Interviewer: What surface does this minibinder cover on ZnuA, the periplasmic binding protein of a zinc ABC transporter from Pseudomonadota?

The target sequence is: MLFHRIGLALVFGLAGHLAMAQPVLHAVGLENQYADVLAQIGGPYVKVSAIQSDPNTDPHEFEATPRIAAQFRKADLVVENGLGYDSWAAQLLKGGHAKLLSAQALLKLPDSTPNPHLWYRTDTMPAVAAAAAAFFEAKDPAHKAQYQANLKAFDAALAPWKAEIAKVKEDYAGAPVAVTEPVADDLLQEAGLKIMTPFSYELSVMNDTDPAPQDVAAEEALLRDNKVKLFAYNEQVTDPQTEALLALARQHQVQIVPVYELMPSSAKHYQDWMLQATTALNRALAAK

The starting binder, 86 residues long, is: VNPIKPPNTQAGRFRMARLRKKLRFLQRHLAFLQRELAAFQAEQREQRRTGLASKAARDETQLKIDQANFFIPQTKAKIAAVQRMM

Computed backbone of the complex, before any changes:
């Protein structure tokens, strides 16, 4: 009886501590879409924070702060986009123990890759999720089975988005579209759409430089002369030039589809956001 | 032969508006960093006065001060660079 009571108390004590589901690891996504994926993989065993998370602010107005540095000191894993998109993070990683996981590096993309908006690619978040799961499994092997199950669930959750891309491509391959910058170009191209906006115009807007006058004229003509089925507008990063294009598109009744650099509050998870974005393309193309 | 004023074209007007917006943002950020540095320095003085803060708390405050002292001159340089383009 005494031996049985002691053994039972030890089992309940150990099980009680494990059942409390306290986080074992801390992870940071530099953009909230990366943080969302980390949270899906980590479950209750990983505390996740996002650095850039407000979809209603201009991401180009982000500057690192000293308070974020303290957050990085506590992190075990930091996930960045790369390609210069979030290069401010390097200073914040000094003196800490966090592993840096780069979407650029996982995709083996050269530094010369011109479009840094990697979350609109279908291969980015599967690569990030797999690498995050491997890191969590190595650091917290007691929950390896849960991390592996979460990874499988995340990969399966992308299926509706990939199906919607295939549907847009089947129904609308070659349809001409205009954009303000390269934000969603990888999605548009995967969906088989033809981006008519000069790429030099897109780079000028993205890099905050003056576009060539002939590029401006070409872009305006696409909207004015109804040469495109839709106009994909970066709703989070605006300036007077892109606002003038939006007004021109509205004046000529061009279908307008918003694109985002950060996951909007209307989306529960990354996969829902990508499905919403792709469904919006489908609706705009069906309307014209 | 150097341009002495910005073009009055539509593109020139958009360029100046973009630069003014960037300048205002950087100036607000500089002011924020300076207020934060003052707050962190006040926190550090209180920690020294009371002797009650843990080593971890003192180290975190010093990290924030070091980061503020790194970003302030970087932000000033960005402001100066934008001003030279205007």

Designer: Its two helices lie across a target loop and the helix that follows, from the acidic D58, E61 and E63 through P66 to the basic R67 and R73. They also reach the target's Q91 and L92, the acidic loop carrying D208 and D210, and the region around Q241. None of these binders has been made or assayed, so structures and outcomes alike are predictions.

Interviewer: What does A11H do, in the loop before the binder's first helix?

Designer: It gives a comparable predicted binder. Alanine only grazes the target's D210, whereas histidine rests against target V216 and Q241 and hydrogen bonds to the latter. Those contacts bring no evident benefit, and the starting design remains the parent.

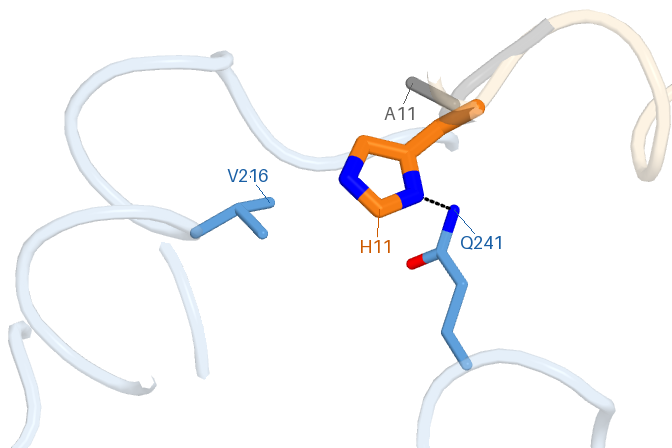
A11H is shown with target V216 and Q241, with the old side chain gray, the new one orange and target residues blue. Here and below, any dashes link polar atoms that lie close in one sampled model; a bond that most other predictions lack is treated as absent in the text.

Interviewer: And K21S, in the first helix?

Designer: That design is a poorer predicted binder and is set aside. Lysine forms a salt bridge with target D58 and a hydrogen bond to the backbone of target T238. A short, neutral serine probably cannot replace either, though its placement is too uncertain to describe new contacts.

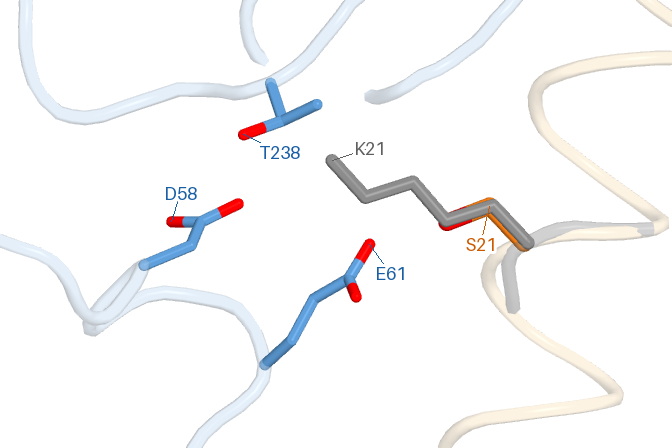
K21S is shown with target D58, E61 and T238.

Interviewer: How does L63W fare, in the second helix?

Designer: Predicted binding is about the same, so the parent stays. Leucine lies against target A69 and R73, and tryptophan adds A70. However, binder L33 and K64 lose target P66, and binder E60 loses target A70, which may cancel the gain.

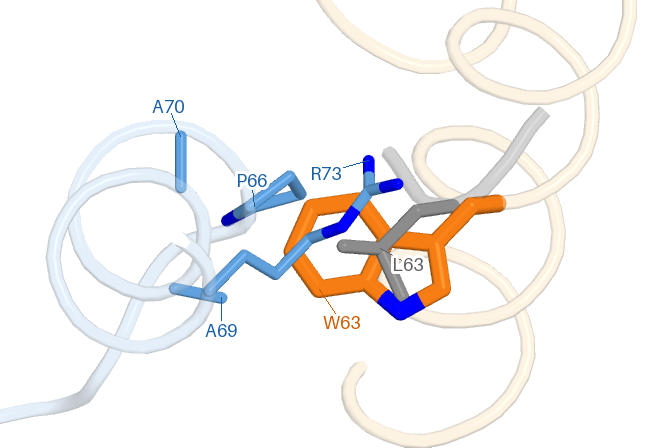
L63W is shown with target P66, A69, A70 and R73.

Interviewer: What about L63F?

Designer: This is a far better predicted binder, and it becomes the parent. Phenylalanine also covers target A69, A70 and R73, and binder E60 again loses A70. This time the contacts with target P66 survive, and binder F71 gains target T65 and P66. My inference is that the smaller ring fills this patch without unsettling its neighbours as tryptophan does.

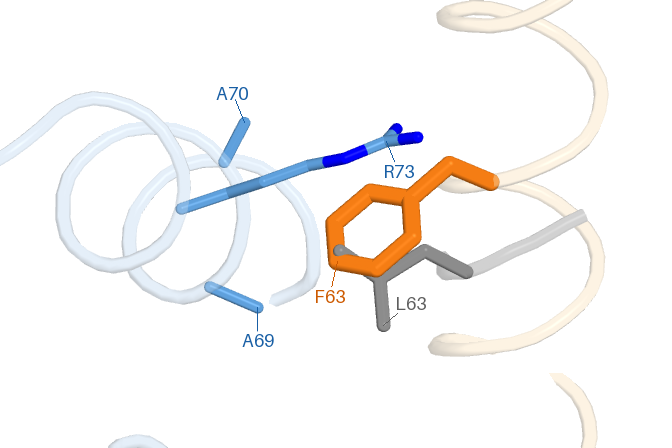
L63F is shown with target A69, A70 and R73.

Interviewer: What happens with F71Y, further along that helix?

Designer: The predictions put it about level with the parent, so phenylalanine stays. Both rings sit against target A64, T65 and P66, but tyrosine gives up target L92. The added hydroxyl seems tolerated without offering anything.

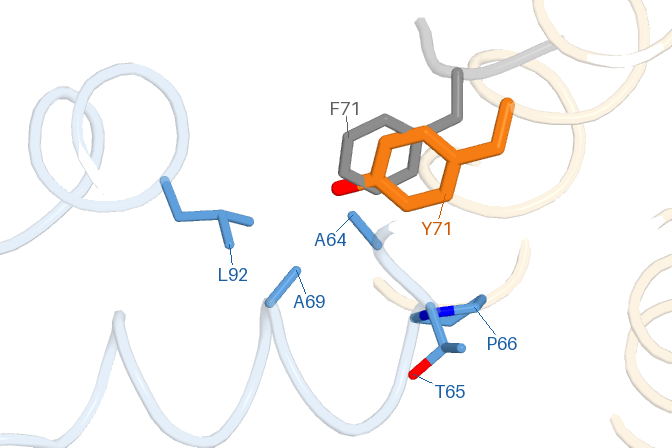
F71Y is shown with target A64, T65, P66, A69 and L92.

Interviewer: And next door, F70L?

Designer: It makes a better predicted binder and is carried forward. Phenylalanine leans on target Q91, while leucine hardly reaches it. The contacts do not explain the improvement.

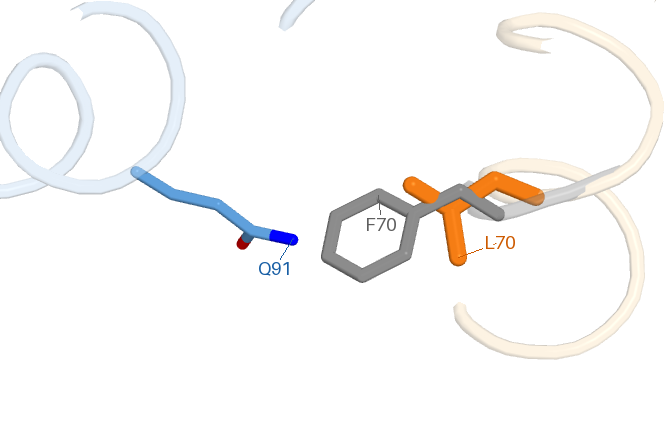
F70L is shown with target Q91.

Interviewer: What does the same exchange do in the first helix, as F32L?

Designer: It leaves predicted binding essentially unchanged and is not kept. The ring's contact with target T65 dwindles to a light touch with leucine, while binder E36 gains packing against target R67. An aromatic side chain appears dispensable here.

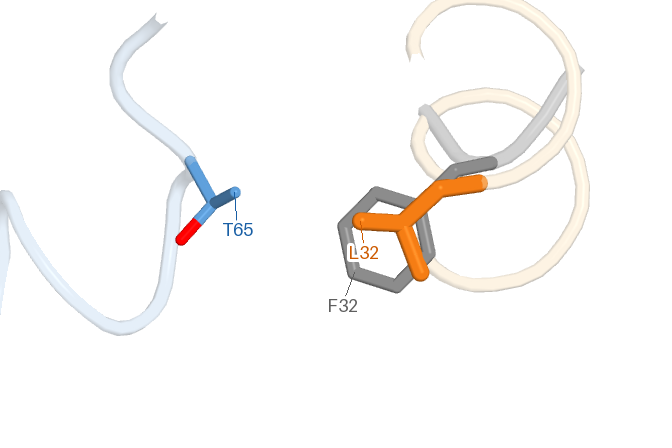
F32L is shown with target T65.

Interviewer: How about F25M and F63Y together, one in each helix?

Designer: The pair yields a similar predicted binder, and the parent stands. Binder F25 spans target E61, F62 and E63, but methionine retains only E61, and binder K78 stops packing against E63. Tyrosine keeps the parent's contacts with target A69, A70 and R73. Both mutations could be neutral, or their effects could offset each other.

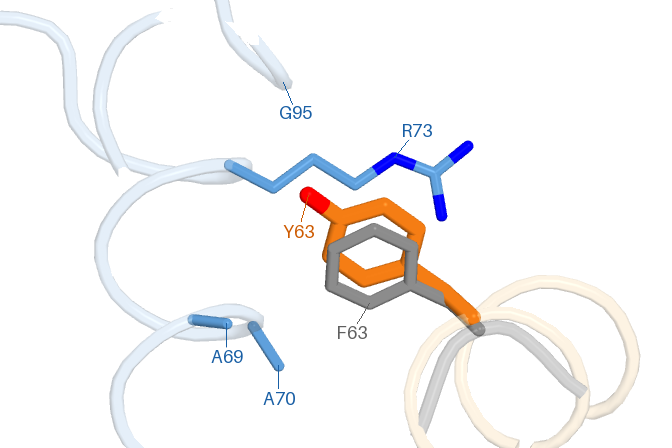
F63Y is shown with target A69, A70, R73 and G95.

Interviewer: And L70M with F71I, both in the second helix?

Designer: That is a far poorer predicted binder, so neither is kept. Methionine trades a faint contact with target Q91 for one with L92. Isoleucine holds target A64 and T65 but loses P66, and binder F25 loses target F62. A branched side chain may be a poor substitute for the broad ring at 71, but this design cannot separate the two mutations.

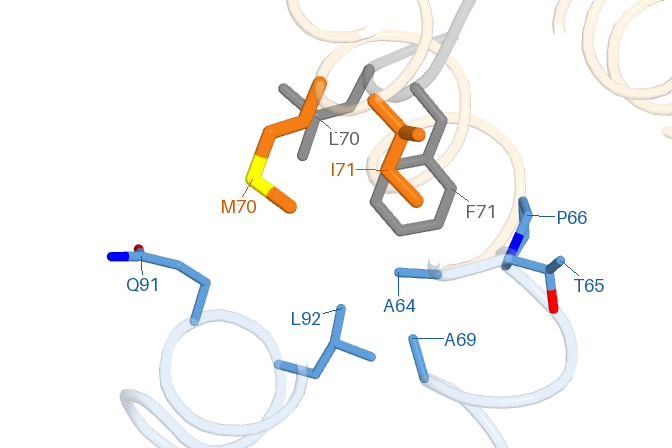
F71I and L70M are shown with target A64, T65, P66, A69, Q91 and L92.

Interviewer: Back in the binder's loop, what does A11E do?

Designer: Predicted binding hardly moves, and the parent keeps alanine. In this parent, alanine rests against target D210. Glutamate does too, but brings a negative charge close to another, and binder F14 loses target Q241. Neither change carries an evident net cost.

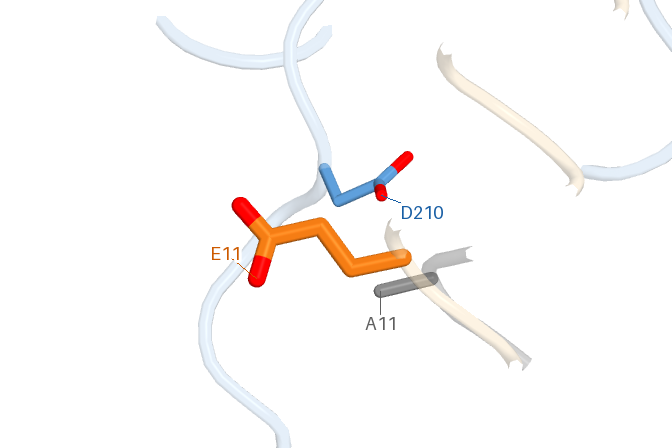
A11E is shown with target D210.

Interviewer: What comes of F40V, in the first helix?

Designer: The result is a poorer predicted binder, which is dropped. Phenylalanine covers target P66 and R67, whereas valine finds no lasting contact. Binder E36 loses its salt bridge to R67 and meets P66 instead, binder L33 loses P66, and binder K64 is no longer near R67. Valine is probably too short to reach this surface.

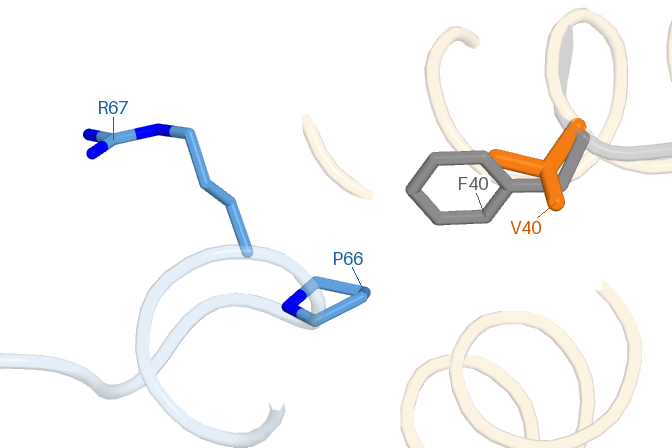
F40V is shown with target P66 and R67.

Interviewer: And F40L?

Designer: It is roughly the parent's equal as a predicted binder, so phenylalanine stays. Leucine loses target R67 but still reaches target P66. The surrounding changes match those with valine, including the lost salt bridge, which suggests that nonpolar contact with P66 is what separates the two designs.

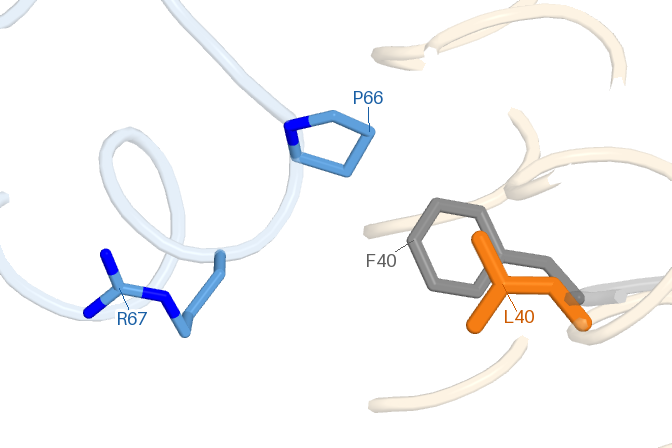
F40L is shown with target P66 and R67.

Interviewer: What about E36I, a helical turn earlier?

Designer: This design is a far poorer predicted binder, and glutamate is retained. Isoleucine replaces the salt bridge to target R67 with packing against target P66. Binder L33 loses P66, binder F40 loses R67, and binder K64 no longer sits near R67. Since F40L loses the same bridge at little predicted cost, the bridge alone is an unlikely explanation. Removing the negative charge altogether, or disturbing the nearby packing, may matter more.

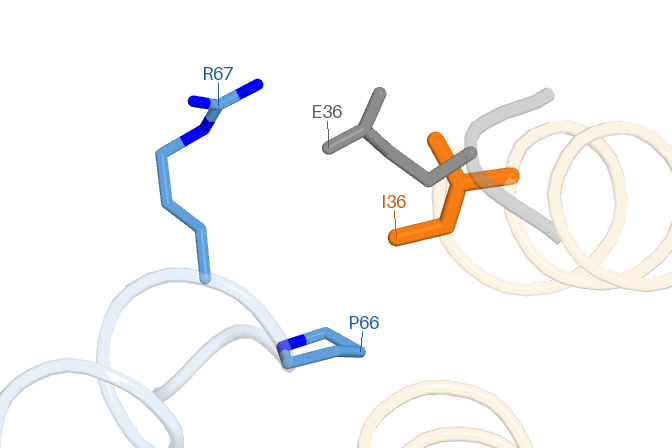
E36I is shown with target P66 and R67.

Interviewer: How does A11E fare alongside K64L, in the second helix?

Designer: Together they give a better predicted binder, and both are kept. Glutamate lies against target D210, as alanine does. Lysine at 64 touches target P66 and A70 but holds its positive charge near target R67, while leucine fits against P66 and R67 without that repulsion. Because A11E alone changes little, K64L is the likely source of the gain, though the two could cooperate.

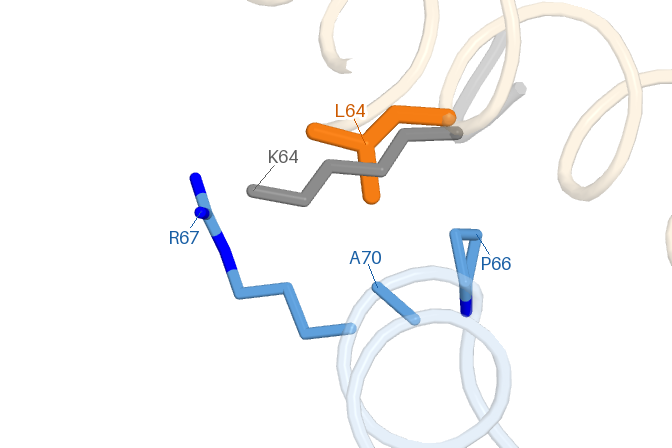
K64L is shown with target P66, R67 and A70.

Interviewer: Which design ranks highest overall?

Designer: The one carrying A11E, L63F, K64L and F70L, which is a far better predicted binder than the start and has a confidently modelled interface.

Its sequence is: VNPIKPPNTQEGRFRMARLRKKLRFLQRHLAFLQRELAAFQAEQREQRRTGLASKAARDETQFLIDQANLFIPQTKAKIAAVQRMM

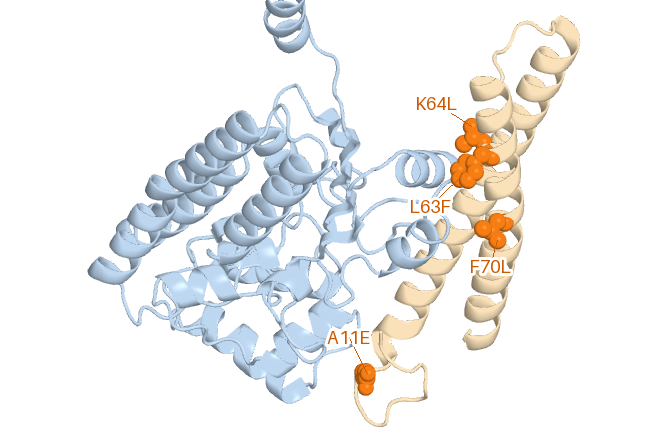
The whole final complex is shown with the target pale blue, the binder pale orange and the side chains that differ from the start as orange spheres.

Interviewer: So what does this target want from a binder?

Designer: The predictions favor nonpolar cover over the target's A64 to R73 stretch. On the binder, that means phenylalanine at 63, an aromatic ring at 71, phenylalanine or leucine at 40, and leucine at 64, although the evidence for 71 and 64 rests partly on paired mutations. They also favor complementary charges, with binder K21 facing target D58 and binder E36 facing target R67. Leucine is preferred to phenylalanine at binder position 70, while 11 and 32 tolerate the changes tried.

They disfavor shrinking binder position 21 to serine or 40 to valine, putting isoleucine at 36, combining L70M with F71I, and probably leaving a positive charge beside target R67. Extra bulk is no guarantee either: tryptophan at 63 reaches the same target residues as phenylalanine without the predicted gain.